Researcher: Which surface of the target, a phosphoesterase, does this nanobody cover?

Modeller: It lies across a helix, the neighbouring strands and the loops around them, where hydrophobic and aromatic side chains sit among lysines and an arginine. All the structures and binding outcomes here come from computation, and none from measurement.

Researcher: Both chains are numbered sequentially, with no antibody numbering scheme.

The target is: MAEFFFTADQHFAHESIITYCDRPFANAQEMDEMLILKHNEVVGQYDRVVHAGDFTFNDKEYAARIIKRLNGIHTFLRGNHDRWLHRNHPTQWSKTFDKQHLVVCHYAMRVWNRSHFNSWQLYGHSHGRLPPEGKQWDVGVDNNNYYPVSFEQVKKIMAGRPDNFNYVYRPDFKNWVLGEK

The starting nanobody is: QVQLQESGGGLVQAGGSLKLSCTASGLTSNLFAMGWFRQIARKKREFVASIDLLTDETNYLDSVKGRFIISRDDAKNTLYLQMNSLKPEDTAVYYCAATSRYGNTEPEELYNYWGQGTQVTVSS

We begin with T99S and R101N in the binder's CDR3. What do the original residues touch, and what happens?

Modeller: Thr99 has no lasting target contact, while Arg101 rests on the target's Ile73, close to its Arg48. Predicted affinity rises, and this variant becomes the current lead. Asn101 keeps the Ile73 contact and hydrogen-bonds to the target's Thr75, while Ser99 makes no steady contact. The loop's other contacts shift: binder Pro107 meets target Tyr46 and binder Glu109 forms a backbone hydrogen bond to Arg48, while binder Asn104 and Thr105 each lose an interaction. Relieving repulsion between the arginines probably helps, though the edits are not separated.

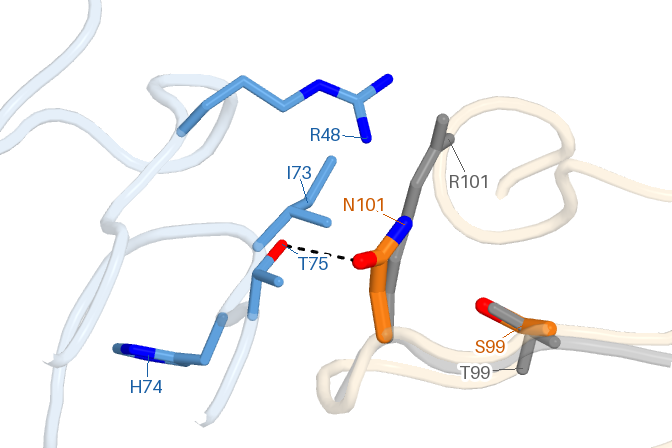
R101N and T99S with target Arg48, Ile73, His74 and Thr75; in close-ups, old side chains are gray, new ones orange and target residues blue. Here and below, any dashes link polar atoms that lie close in one sampled model; the text goes by what most predictions agree on, which may be fewer bonds.

Researcher: What about F32N in CDR1 with L110V in CDR3?

Modeller: Phe32 nestles among the target's Phe76, Trp84, Leu85 and His89, and Leu110 only grazes its Ile73. The predicted effect is strongly negative. Val110 packs against Ile73, but Asn32 holds no steady contact, and the binder's Ser29 and Asn30 lose contacts too. Binder Tyr102 trades the target's Ala64 for Phe76 and Trp84. A small polar side chain probably cannot fill this aromatic patch, although L110V may contribute.

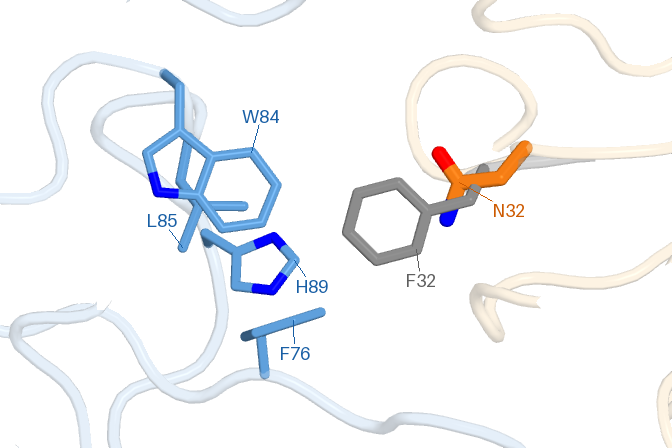
F32N with target Phe76, Trp84, Leu85 and His89.

Researcher: And S29H with F32V, both in CDR1?

Modeller: Ser29 lies against the target's His86, and Phe32 occupies the aromatic patch. This variant scores below the current lead. His29 only brushes target His86 and Asn88, Val32 makes no lasting contact, and binder Tyr102 again shifts toward Phe76 and Trp84. Valine is hydrophobic but seems too short to replace the ring, though the histidine may also cost something.

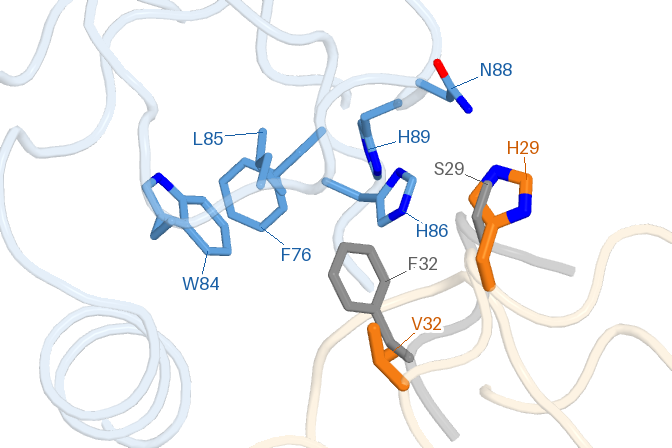
F32V and S29H with target Phe76, Trp84, Leu85, His86, Asn88 and His89.

Researcher: How do N101K and Y102T fare in CDR3?

Modeller: Asn101 contacts the target's Ile73 and Thr75. Tyr102 rests on Ala64 and Ile67 of the target helix, and its backbone hydrogen-bonds to the backbone of strand residue His74. Predicted affinity falls sharply. The variant has no reliable modelled placement, so its contacts are unknown. Lysine could restore the repulsion with target Arg48, and threonine removes a large packing surface.

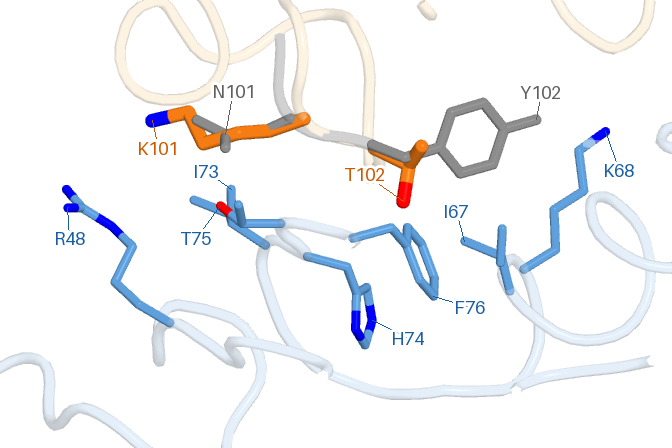
Y102T and N101K with target Arg48, Ile67, Lys68, Ile73, His74, Thr75 and Phe76.

Researcher: What does L54Y in CDR2 do alongside Y102L?

Modeller: In the current lead, Leu54 touches the target's Lys60 and Trp84, while Tyr102 spans helix and strand. The variant scores far below that lead. Tyr54 keeps both contacts and adds a hydrogen bond to Trp84's backbone. Leu102 retains the His74 bond and touches target Ile67, Phe76 and Trp84, but leaves Ala64. The contacts do not explain so large a drop; perhaps leucine fits less well than a flat ring.

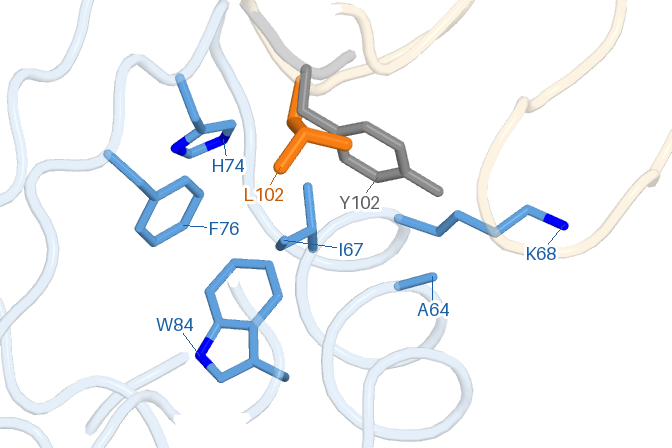
Y102L with target Ala64, Ile67, Lys68, His74, Phe76 and Trp84.

Researcher: Suppose we combine L54F and N101D.

Modeller: Leu54 sits against target Lys60 and Trp84, and Asn101 against Ile73 and Thr75. Predicted affinity is essentially unchanged, so the current lead stays. Phe54 adds target Ala64 and a backbone hydrogen bond to Lys60. Asp101 keeps the Thr75 bond, adds packing and forms a salt bridge with target Arg48. The cost of stripping water from the charges may offset that bridge, or the two edits may cancel.

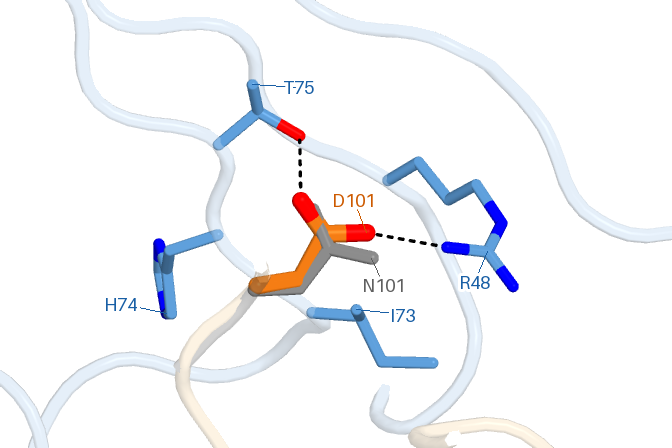
N101D with target Arg48, Ile73, His74 and Thr75.

Researcher: What follows from L54S with Y102Q?

Modeller: Leu54 contacts the target's Lys60 and Trp84, and Tyr102 its Ala64, Ile67 and His74. The predicted effect is heavily negative, and no dependable binding arrangement emerges. Both edits put smaller polar groups at packing sites, so lost hydrophobic contact is a plausible cause.

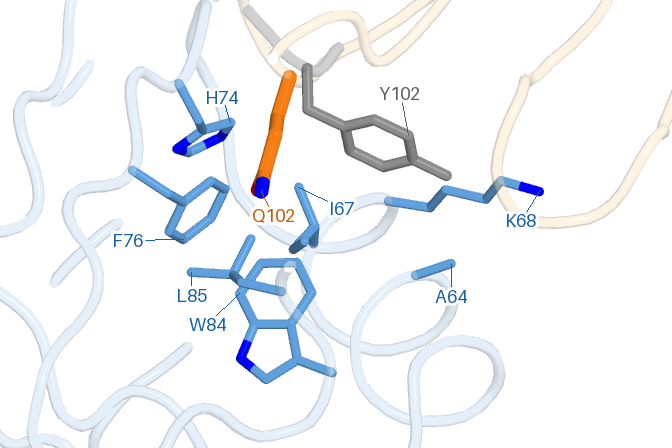
Y102Q, laid onto the earlier design's pose, with target Ala64, Ile67, Lys68, His74, Phe76, Trp84 and Leu85.

Researcher: And F32W with Y102E?

Modeller: Phe32 fills the patch around target Trp84, and Tyr102 lies over target Ala64 and Ile67. Predicted affinity falls steeply, with the binder's position again too uncertain to read contacts. Glutamate would bring a charge onto a hydrophobic surface, and tryptophan might crowd its site, but this pair cannot show whether tryptophan alone is tolerated.

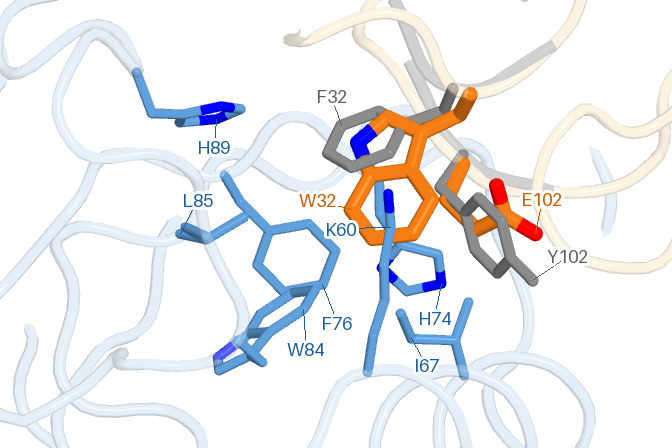
Y102E and F32W with target Lys60, Ile67, His74, Phe76, Trp84, Leu85 and His89.

Researcher: What about L110E by itself?

Modeller: Leu110 makes only glancing contact with the target's Ile73. The variant scores well below the current lead, a large loss. Glu110 packs against Ile73, and binder Pro107 loses target Tyr46. A charge beside isoleucine may be unfavorable, or the leucine may support the shape of CDR3. Either way, a light contact need not mean a dispensable residue.

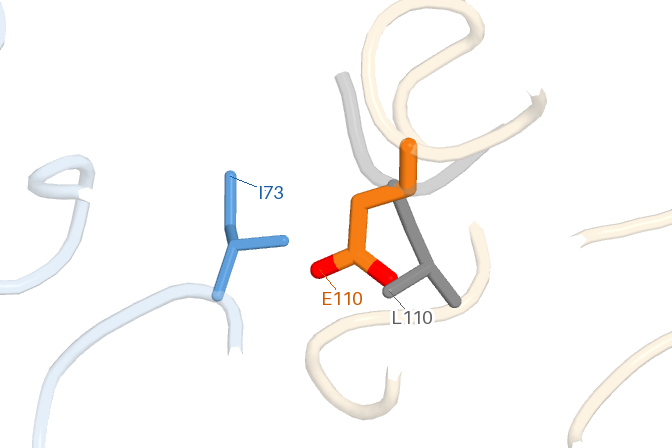
L110E with target Ile73.

Researcher: How does CDR2 respond to D52E and L54F?

Modeller: Asp52 just reaches the target's Lys68, and Leu54 leans on its Lys60 and Trp84. The predicted effect is negative. Glu52 forms a salt bridge with Lys68, and Phe54 keeps the leucine's partners, so the contacts leave the loss unexplained. Since L54F also appears in a neutral variant, suspicion falls on the longer acid, but neither edit is isolated.

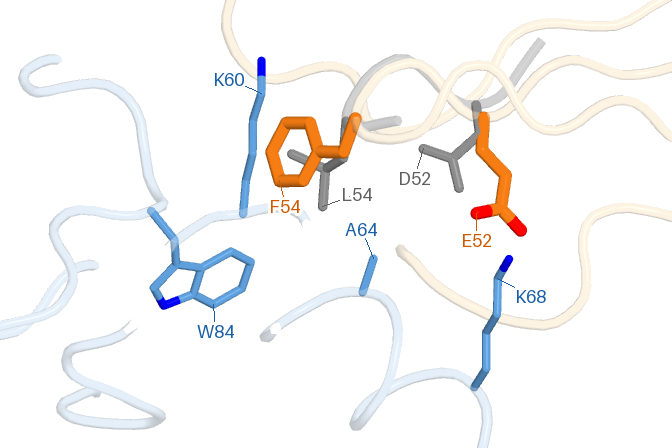
L54F and D52E with target Lys60, Ala64, Lys68 and Trp84.

Researcher: What does Y102T do on its own?

Modeller: Tyr102 covers target Ala64 and Ile67 and pairs its backbone with His74. Predicted affinity falls a long way. Thr102 preserves the backbone bond and touches target Ile67 and Phe76, but loses Ala64. The backbone bond thus appears insufficient without the tyrosine side chain, and this edit could by itself account for the drop seen alongside N101K.

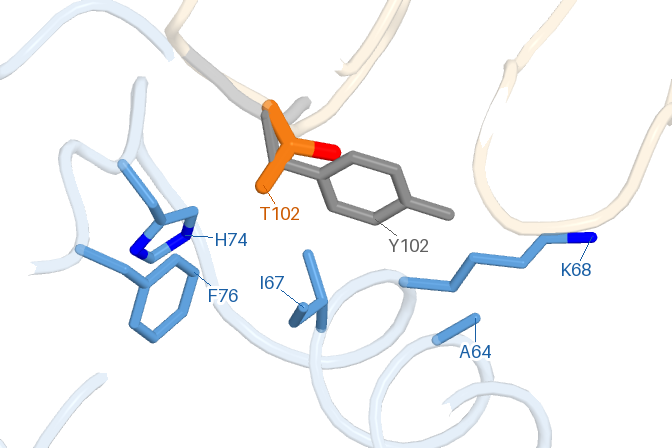
Y102T with target Ala64, Ile67, Lys68, His74 and Phe76.

Researcher: And P107I in CDR3?

Modeller: Pro107 rests against the target's Tyr46. This variant scores above the current lead and replaces it. Ile107 touches both Tyr46 and target Ile73, so the branched side chain probably covers more of that hydrophobic surface. Elsewhere, binder Asp52 gains a salt bridge with target Lys68, and binder Asn30 loses target Pro90.

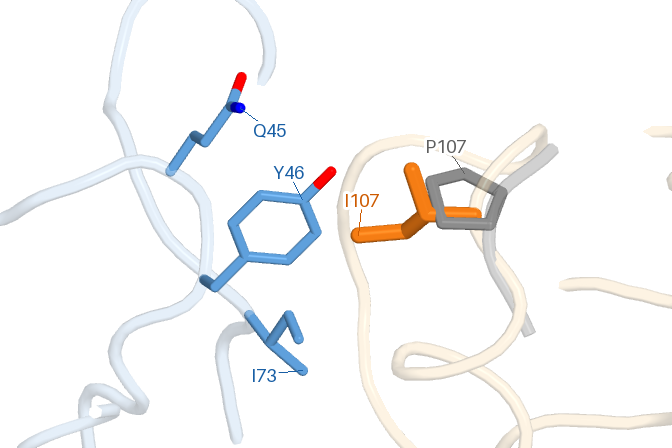
P107I with target Gln45, Tyr46 and Ile73.

Researcher: What comes of T28I in CDR1 with T105L in CDR3?

Modeller: Neither threonine holds a steady target contact in the current lead. The predicted effect is positive, and both edits are carried forward. Ile28 and Leu105 make no lasting contact either, so the interface offers no explanation. An influence on loop shape is possible, from either edit or both.

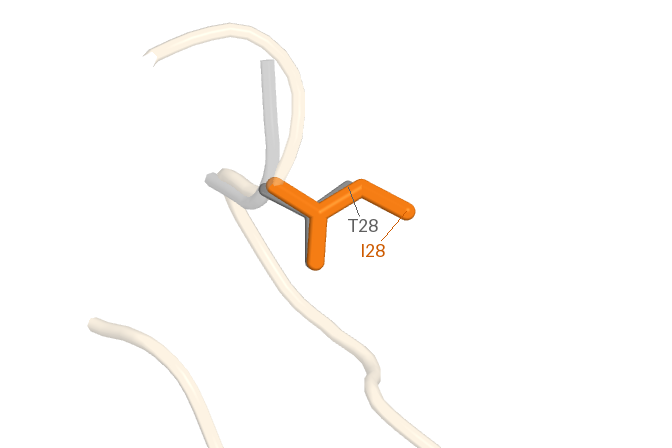
T28I, with no target residue close enough to be drawn.

Researcher: What about S29G with L54I?

Modeller: Ser29 now touches target His86 and hydrogen-bonds to Asn88, while Leu54 lies against target Lys60 and Ala64. The variant scores about level with the current lead, which is retained. Gly29 only skims His86 and loses the hydrogen bond, while Ile54 keeps both contacts. That bond may be worth little, and isoleucine seems a fair substitute, unless the effects offset each other.

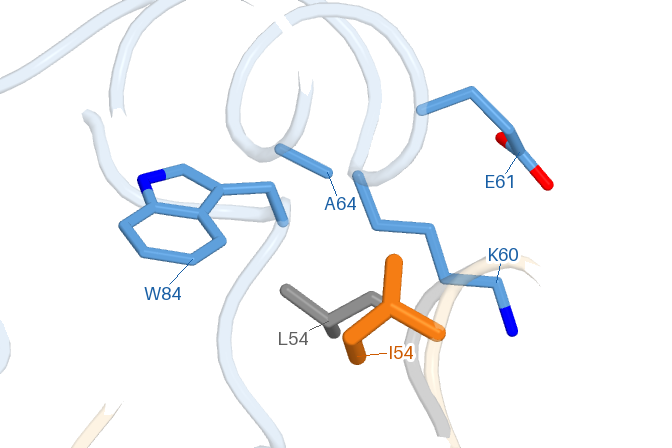
L54I with target Lys60, Glu61, Ala64 and Trp84.

Researcher: And Y102H?

Modeller: Tyr102 still contacts the target's Ala64, Ile67 and His74. Predicted affinity falls sharply, and no trustworthy complex is modelled. Histidine's smaller, more polar ring probably cannot reproduce tyrosine's packing, so aromatic character alone seems insufficient.

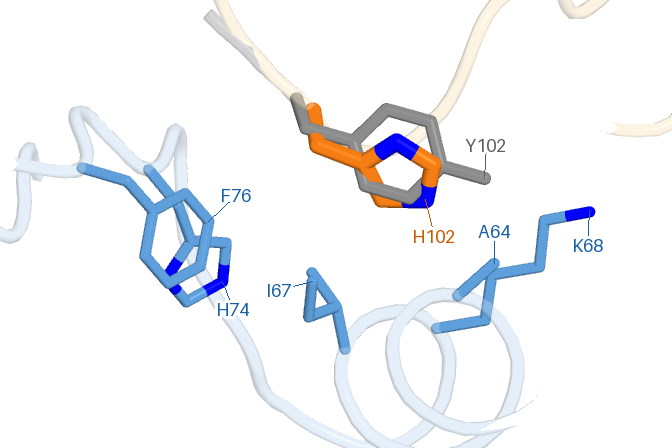
Y102H, laid onto the earlier design's pose, with target Ala64, Ile67, Lys68, His74 and Phe76.

Researcher: Which design is best overall?

Modeller: The one carrying T28I, T99S, R101N, T105L and P107I. Its predicted affinity is far above the starting nanobody's, and its interface is modelled with confidence.

Its sequence is: QVQLQESGGGLVQAGGSLKLSCTASGLISNLFAMGWFRQIARKKREFVASIDLLTDETNYLDSVKGRFIISRDDAKNTLYLQMNSLKPEDTAVYYCAASSNYGNLEIEELYNYWGQGTQVTVSS

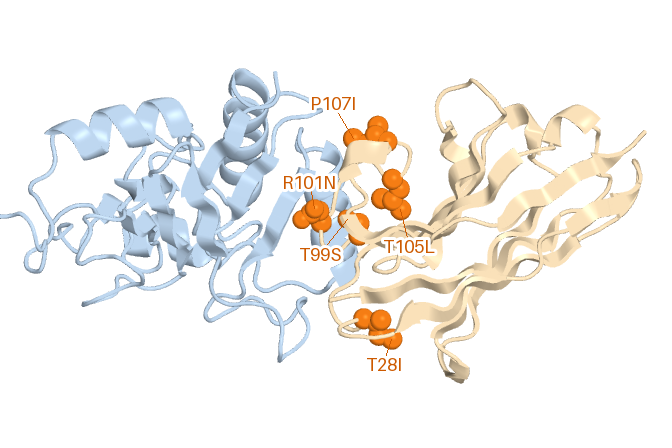
The whole final complex, with the target pale blue, the binder pale orange and side chains that differ from the start as orange spheres.

Researcher: So what does this target want from a binder?

Modeller: The predictions favor tyrosine at binder position 102, lying on target Ala64 and Ile67 with its backbone bonded to His74. Every variant replacing it scores far lower. They also favor phenylalanine at 32 against target Trp84, Leu85 and His89, although that evidence comes only from paired edits.

Near target Arg48 and Thr75, position 101 appears to suit asparagine, or perhaps aspartate, over a positive side chain. Isoleucine is favored at 107, where it covers target Tyr46 and Ile73. Leucine or a similar hydrophobic residue suits 54, against the target helix, while binder Asp52 and Glu57 pair with target Lys68.

The predictions argue against shrinking the aromatic side chains at 32 and 102, or putting glutamate at 110. They also caution against counting on an added salt bridge, since variants that introduce one directly at 52 or 101 bring no predicted gain.